Designing a minibinder against a Mytilus C-type lectin domain-containing protein

The surface that the binder covers consists of a long helix rich in methionine and leucine, a second helix, and a short strand with its neighbouring loops. It belongs to the target, a C-type lectin domain-containing protein from Mytilus. The binder has 64 residues arranged in three helices.

Target sequence: MEDIKYFTEEKYDNLNETQAALMNTMMSYSQSLRLLNESIQELSHRQPEHLQSCINRDCHTGWIHFQNSCYLFGNDTLNWYEASSSCLSHHADLVKVETVDEETFLKTTARALGTHFWLGARDEVTEGSWVWSADDSDLDYTDWYPAEPKNYLVEEDCLELSGVHNWQWNDAPCKPSLIQFICEKRQVFPFF

Starting binder: MSEDELQARMIAFYERWERRLDAMGDGEDAERQRELLNAFFRQALQMLQNPAGRDALRDFFSRL

A model of the two together, with the target as the first chain:
Amino acid sequence: MEDIKYFTEEKYDNLNETQAALMNTMMSYSQSLRLLNESIQELSHRQPEHLQSCINRDCHTGWIHFQNSCYLFGNDTLNWYEASSSCLSHHADLVKVETVDEETFLKTTARALGTHFWLGARDEVTEGSWVWSADDSDLDYTDWYPAEPKNYLVEEDCLELSGVHNWQWNDAPCKPSLIQFICEKRQVFPFF
Amino acid sequence: MSEDELQARMIAFYERWERRLDAMGDGEDAERQRELLNAFFRQALQMLQNPAGRDALRDFFSRL
């Protein structure tokens, strides 16, 4: 009994010291990155506007480059169909998740933004048959939260990256749910 | 370091810290550190949008 209690208290003290070191390290990184970002923003304000336009050549301003695509994390909260239309107005589609690397990027970014996002899949007329709206392909890679998708009786279900589902996939009613969304535009630039 | 490699390092950094923070459980200190991590990643995403930001991030991660 006493040996177990002593061992537990020693382990707790070691974890507390490690947590303090991690906290100090993260604070140092955050401060360093903030200062660098402020310096870069100040330099950008002193540069000609055409120079800033050249800086964003690979993706439009506000879009995030990852691998072979540009991604917009939309700020508006829309139903799935309105979100899809918004992406189309940018000559893009709601995001199609093809790989674990892409999912990790999307989930990490969504977690850092702290909110939920529509992805580009919906349930077909026949319940349980999910397709990507960008190209009508079936889901291959998936990251469903355990026990999802759930069958909503009378409503079409759409795919969300859900903060309340540990940033994994959830099915949600396409029309009554209003959340943010992710657009994807594949970069097809020949290099000659 | 290519931009793809830089993004991979940013994501790996975030995931490594998330695992460490999960080990701390749920408390004010853990929640504050999660907020710092998220702010760091958001700042890094902003910096990726221009060449000077990418160079600064490359320098930062090269020292880790």

Every structure and change in binding described here comes from computation, not measurement. All replacements are in the binder, and each mutant is compared with the parent, the best design so far.

1. Problem: Would one expect the A56N mutant to bind less well than the parent? Solution: Yes, far weaker binding is expected. Ala56, in binder helix 3, only grazes target Leu36 and Ile40, and with asparagine there the binder cannot be placed reliably. A larger, polar side chain probably fits poorly beside these hydrophobic residues. Alanine stays.

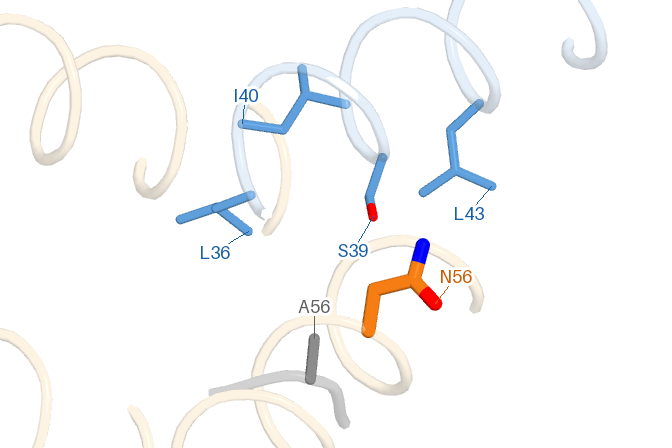
A56N is shown with the old side chain in gray, the new one in orange, and target Leu36, Ser39, Ile40 and Leu43 in blue. In every panel, a dashed line is a polar contact in that particular model; the text follows the consensus of the predictions, so the two can differ.

2. Problem: Is the R63A mutant worse at binding than the parent? Solution: No, it is predicted to be about equivalent. Neither arginine nor alanine at this helix 3 position keeps contact with the target, which may explain the indifference. The parent is kept.

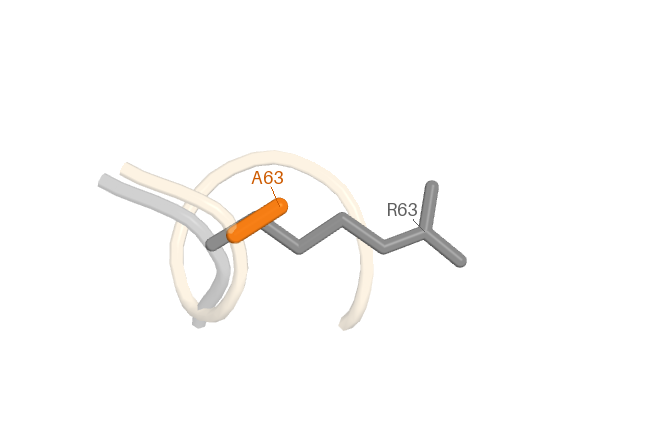
R63A is shown, with no target residue close enough to draw.

3. Problem: Is F41Y affinity-enhancing, affinity-reducing or affinity-neutral? Solution: Affinity-enhancing, as modelled. Phe41, in binder helix 2, rests against target Thr108, Thr109 and Ala112. Tyrosine preserves that packing and adds a hydrogen bond to Thr109, so its hydroxyl appears to suit this partly polar patch. Elsewhere, binder Asp22 gains a salt bridge with target Arg111. This mutant becomes the parent.

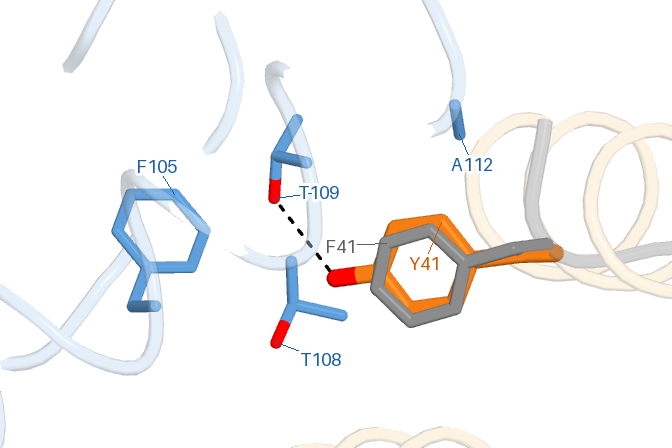
F41Y is shown with target Phe105, Thr108, Thr109 and Ala112.

4. Problem: Should E15F be considered a gain-of-binding mutant? Solution: No, a large loss is predicted. Glu15, in binder helix 1, lightly brushes target Thr104 and Thr108, and the mutant has no dependable bound arrangement. A bulky ring may crowd this polar edge, though such faint contacts leave the cause uncertain. Glutamate stays.

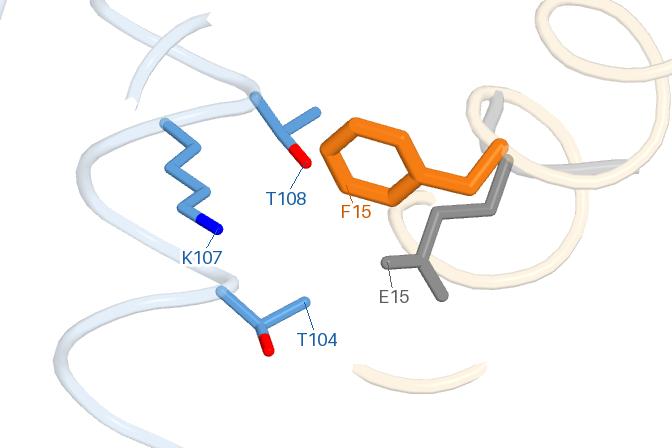
E15F is laid onto the parent's pose beside target Thr104, Lys107 and Thr108.

5. Problem: Does R54V improve, impair or maintain binding? Solution: It is predicted to maintain it. Neither side chain at this helix 3 position engages the target steadily. Binder Phe40 gains contact with target Met26, and binder Asn50 with target Ile40 and Ser44, but with no evident benefit. The parent stands.

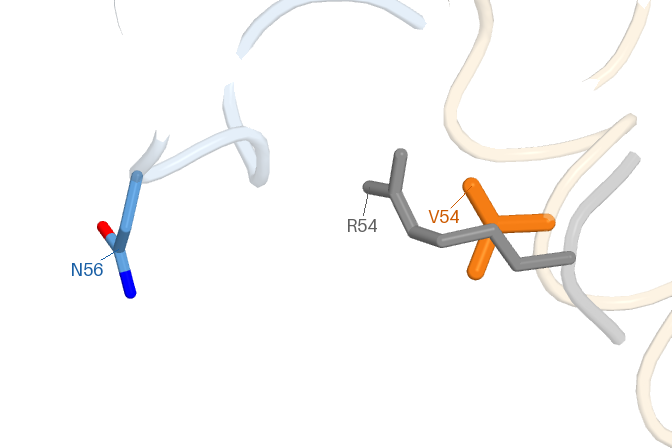
R54V is shown with target Asn56.

6. Problem: What is the effect of Y41L on binding? Solution: Negative, and predicted to be strongly so. Binder Tyr41 lies against target Thr108, Thr109 and Ala112 and hydrogen-bonds to Thr109, whereas leucine yields no convincing complex. Since phenylalanine also holds this site without a hydroxyl, the missing aromatic ring is the likelier cause. Tyrosine stays.

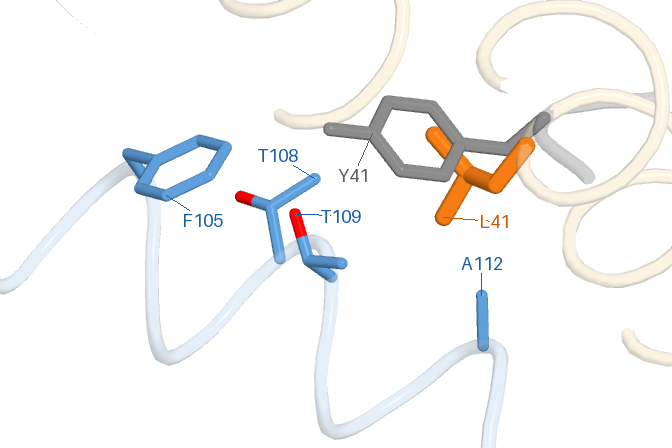
Y41L is laid onto the parent's pose beside target Phe105, Thr108, Thr109 and Ala112.

7. Problem: Would one anticipate weaker binding from the L36E mutant? Solution: No, better binding is predicted. In binder helix 2, Leu36 contacts target Met26 and Met27. Glutamate gives up Met26 but still meets Met27 and adds a hydrogen bond to target Ser30, suggesting that a carbon stem with a polar tip suits this spot. Binder Phe40 also gains contact with Ser30, while binder Asp22 loses its salt bridge. This mutant becomes the parent.

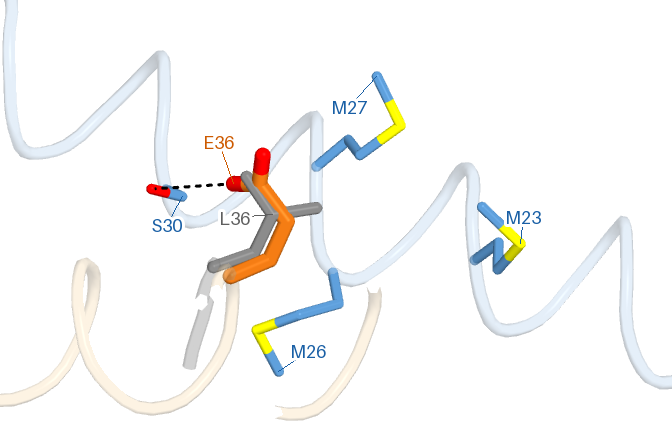
L36E is shown with target Met23, Met26, Met27 and Ser30.

8. Problem: Is the I11V mutant a poorer binder than the parent? Solution: Yes, it is computed to be far poorer. Ile11, in binder helix 1, leans on target Phe105, while valine touches target Thr108 instead. Being one carbon smaller, valine probably cannot reach the aromatic ring for the same hydrophobic packing. Isoleucine stays.

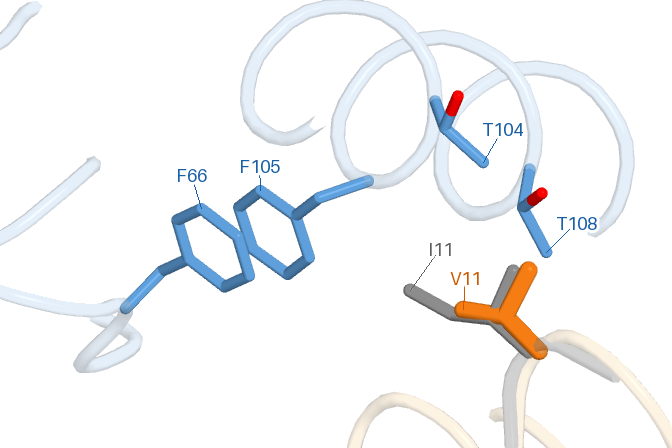
I11V is shown with target Phe66, Thr104, Phe105 and Thr108.

9. Problem: Does Q49S count as enhancing, reducing or neutral for affinity? Solution: Neutral, by prediction. Gln49, at the end of binder helix 2, skims target Asn56, Trp63 and Ile64, and serine makes no lasting contact, so those glancing touches seem to add little. Binder Gln43 gains contact with target Leu33. The parent is kept.

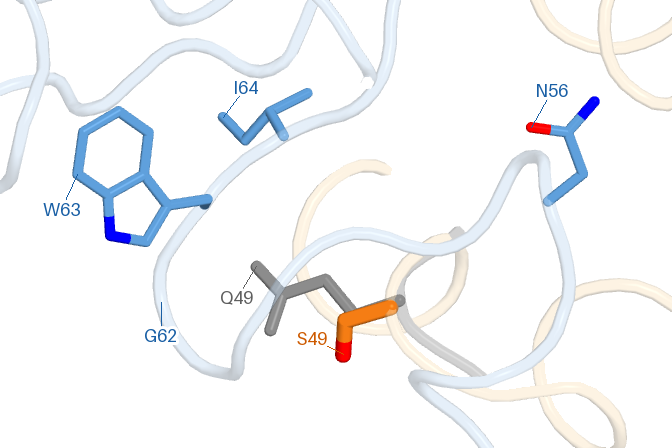
Q49S is shown with target Asn56, Gly62, Trp63 and Ile64.

10. Problem: Does Y14R qualify as a gain-of-binding replacement? Solution: No, it is predicted to lose a great deal. Tyr14, in binder helix 1, lies against target Thr108 and Arg111, and the mutant cannot be positioned with confidence. Arginine removes the ring and brings a positive charge near Arg111, and either could be responsible. Tyrosine stays.

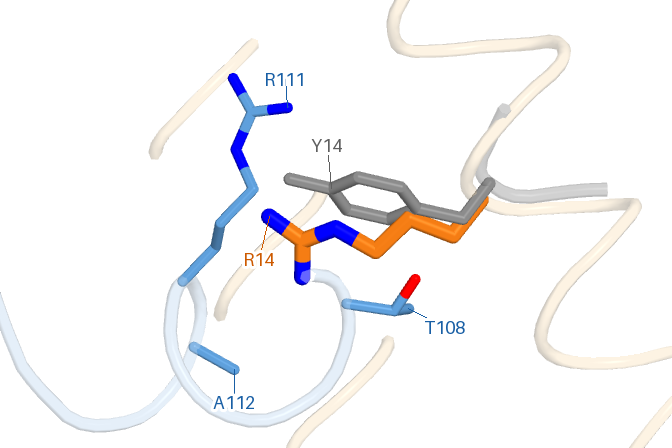
Y14R is shown with target Thr108, Arg111 and Ala112.

11. Problem: Is E18D likely to improve, impair or maintain binding? Solution: Binding is expected to hold steady. Glu18, in binder helix 1, both packs against target Arg111 and forms a salt bridge with it. The shorter aspartate keeps only the bridge, hinting that charge matters more than length here. Binder Arg42 gains packing against target Ala112. The parent stands.

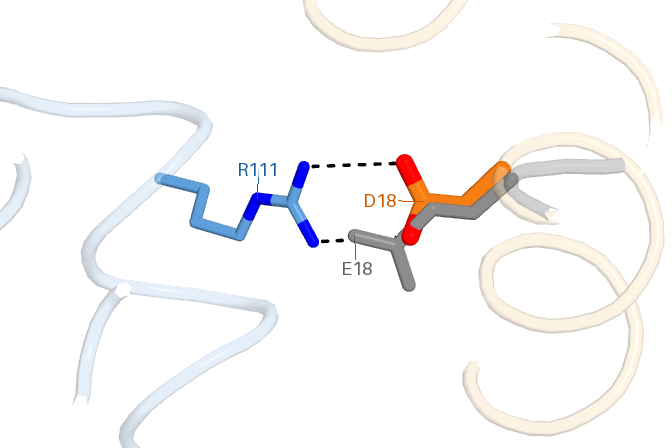
E18D is shown with target Arg111.

12. Problem: What is the joint effect of E3Q, R19A, P51R and R63A? Solution: Positive, as computed. In binder helix 1, Glu3 hydrogen-bonds to target His65, whereas Gln3 packs against it. Removing the charge may ease repulsion from target Asp58, which is nearby in the starting design. Binder positions 19 (helix 1) and 63 (helix 3) lack steady contacts before and after. Pro51, in binder helix 3, grazes target Ile55, and Arg51 has no stable partner in this mutant. Binder Gln43 gains contact with target Leu33. No single replacement can take the credit, and all four pass into the new parent.

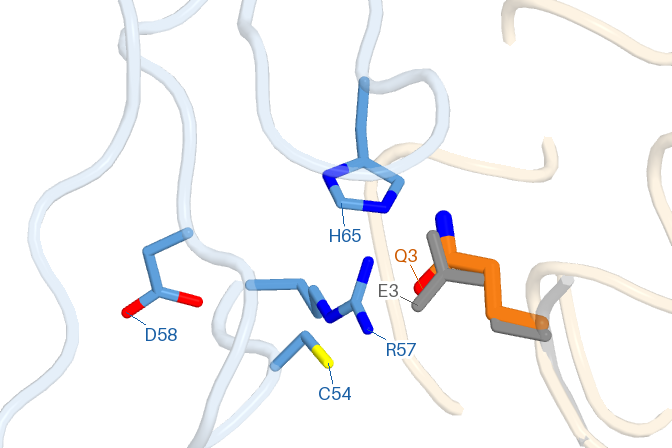
E3Q is shown with target Cys54, Arg57, Asp58 and His65.

13. Problem: Would one expect the Q33K mutant to bind less well than the parent? Solution: Yes, weaker binding is expected. Gln33, in binder helix 2, contacts target Met23, and lysine reaches Met27 as well. Although binder Phe60 gains target Leu36, binder Phe40, Ala52 and Leu57 lose target Ser30, Ile40 and Leu33, respectively. A charge beside the methionines may unsettle the fit along the target's long helix. Glutamine stays.

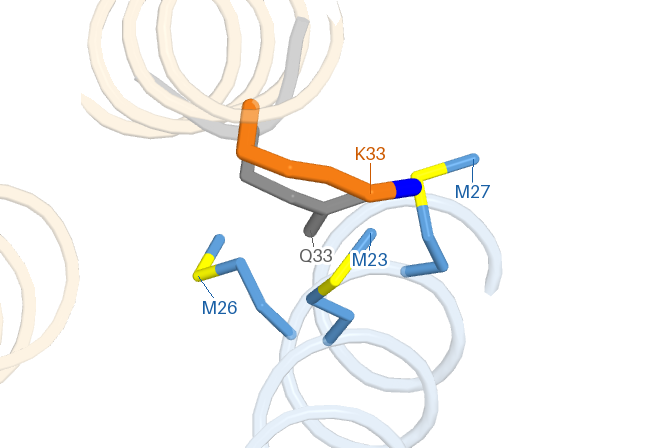
Q33K is shown with target Met23, Met26 and Met27.

14. Problem: Is the Q7I mutant worse at binding than the parent? Solution: No, it is predicted to be better. Gln7, in binder helix 1, hydrogen-bonds to the backbone of target His65 and touches Phe66. Isoleucine forfeits that bond but contacts both target Phe66 and Phe105, an aromatic pair that plausibly prefers a hydrophobic partner. Binder Gln3 and Asp4 gain hydrogen bonds to the target backbone at His65 and Gln67. Binder Ile11 adds target Thr104, while binder Ala52 loses target Ile40. This mutant becomes the parent.

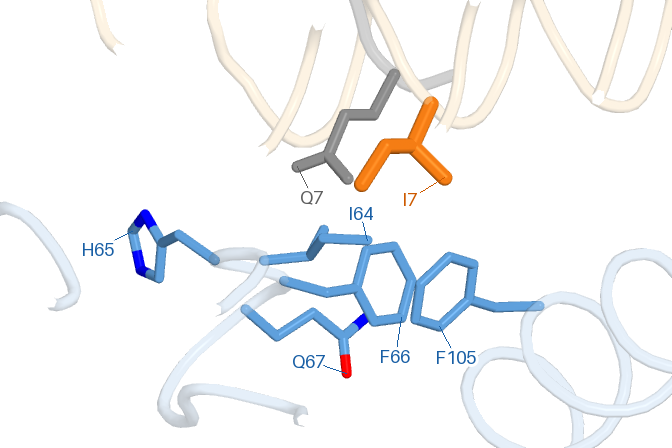
Q7I is shown with target Ile64, His65, Phe66, Gln67 and Phe105.

15. Problem: Are R20Q, F40M, A44K and L64M together affinity-enhancing, affinity-reducing or affinity-neutral? Solution: Sharply affinity-reducing, as modelled. In binder helix 2, Phe40 nestles among target Met26, Tyr29, Ser30 and Leu33, and binder Ala44 brushes Leu33. Binder Arg20, in helix 1, grazes target Leu22, and the binder's terminal Leu64 meets target Tyr29. The mutant gives no trustworthy complex. Losing the ring or forcing lysine beside Leu33 could explain this, but the effects cannot be separated. The parent is kept.

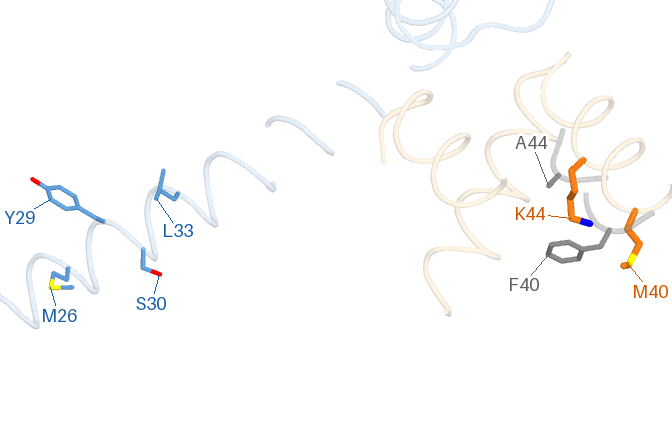
F40M and A44K are shown with target Met26, Tyr29, Ser30 and Leu33.

16. Problem: Should A8L be considered a gain-of-binding mutant? Solution: No, predicted binding is about unchanged. Ala8, in binder helix 1, has no regular partner, while leucine reaches target Phe66. An extra hydrophobic contact, it seems, does not always pay. Alanine stays.

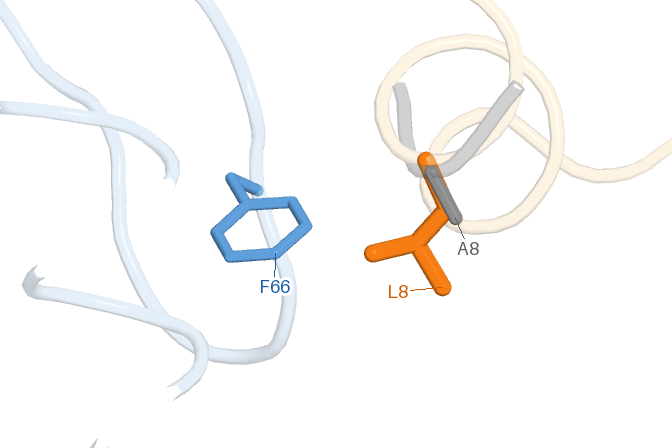
A8L is shown with target Phe66.

17. Problem: Does D59E improve, impair or maintain binding? Solution: It is expected to maintain it. The replacement keeps the negative charge at a helix 3 position where neither side chain holds on to the target. The parent stands.

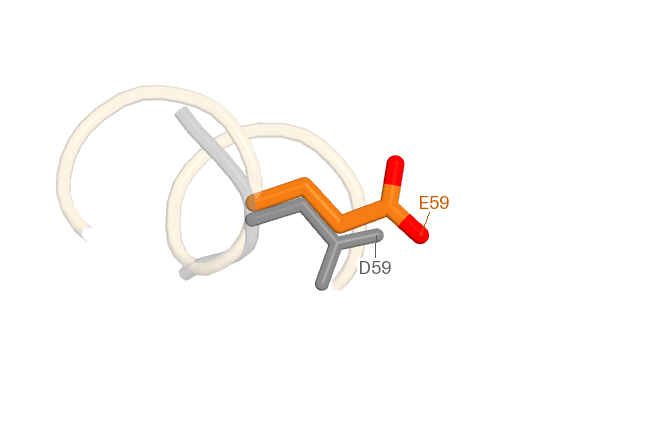
D59E is shown, with no target residue near enough to draw.

18. Problem: How do I11Q, A44S, G53T and F60L together affect binding? Solution: Negatively, by a large predicted margin. Binder Ile11 contacts target Thr104, Phe105 and Thr108, but glutamine retains only Thr108. Binder Ser44, like alanine, just brushes target Leu33. In binder helix 3, Thr53 packs against target Ile40, which glycine only grazes, and Leu60 keeps target Leu33 but loses phenylalanine's contact with Tyr29. Binder Tyr41 loses both packing and hydrogen bonding to target Thr109, binder Asp29 loses target Met23, and binder Arg20 gains target Leu22. The lost Phe105 contact echoes I11V, though no single replacement can be blamed. The parent is kept.

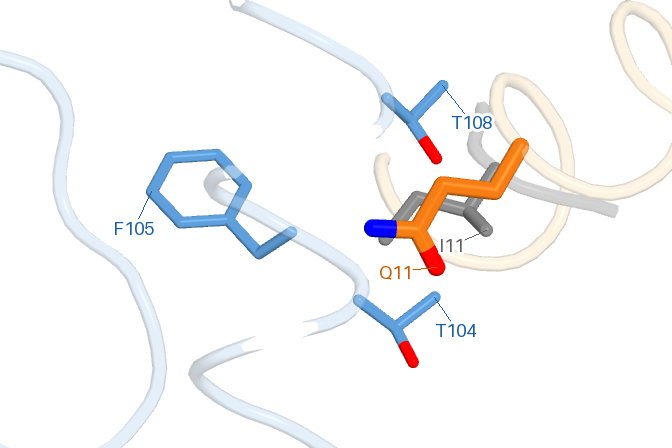
I11Q is shown with target Thr104, Phe105 and Thr108.

The best design overall is mutant 14, which carries E3Q, Q7I, R19A, L36E, F41Y, P51R and R63A. It is predicted to bind far better than the starting binder, and its interface is modelled with confidence.

Final binder: MSQDELIARMIAFYERWEARLDAMGDGEDAERQREELNAFYRQALQMLQNRAGRDALRDFFSAL

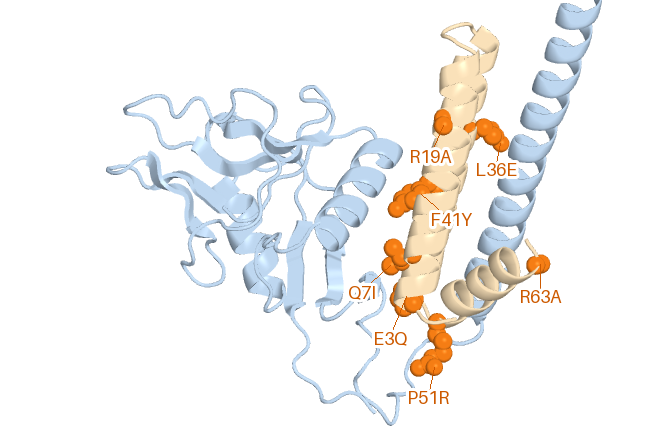
The final complex is shown with the target in pale blue, the binder in pale orange, and side chains that differ from the start as orange spheres.

Against this target, the predictions favor hydrophobic side chains at binder positions 7 and 11 that reach target Phe105, with isoleucine serving at both. Along the target helix bearing Thr108 to Ala112, they favor aromatic rings at binder positions 14 and 41, preferably tyrosine at 41 to bond with Thr109. Either acidic residue at binder position 18 pairs with target Arg111.

On the target's long helix, binder Phe13, Trp17, Phe40 and Phe60 gather around target Tyr29, although none is tested alone, and glutamate is favored over leucine at binder position 36, beside target Ser30. Polar contacts complete the modelled interface, including binder Gln43 and Gln46 with target Asn37, and binder Arg51 and Arg54 with target Asp58.

In the binder, the predictions argue against shortening Ile11, removing the rings at 14 or 41, and placing phenylalanine at 15, lysine at 33 or asparagine at 56. Single replacements at positions without steady contact change little, but a residue that merely grazes the target is not necessarily free to grow.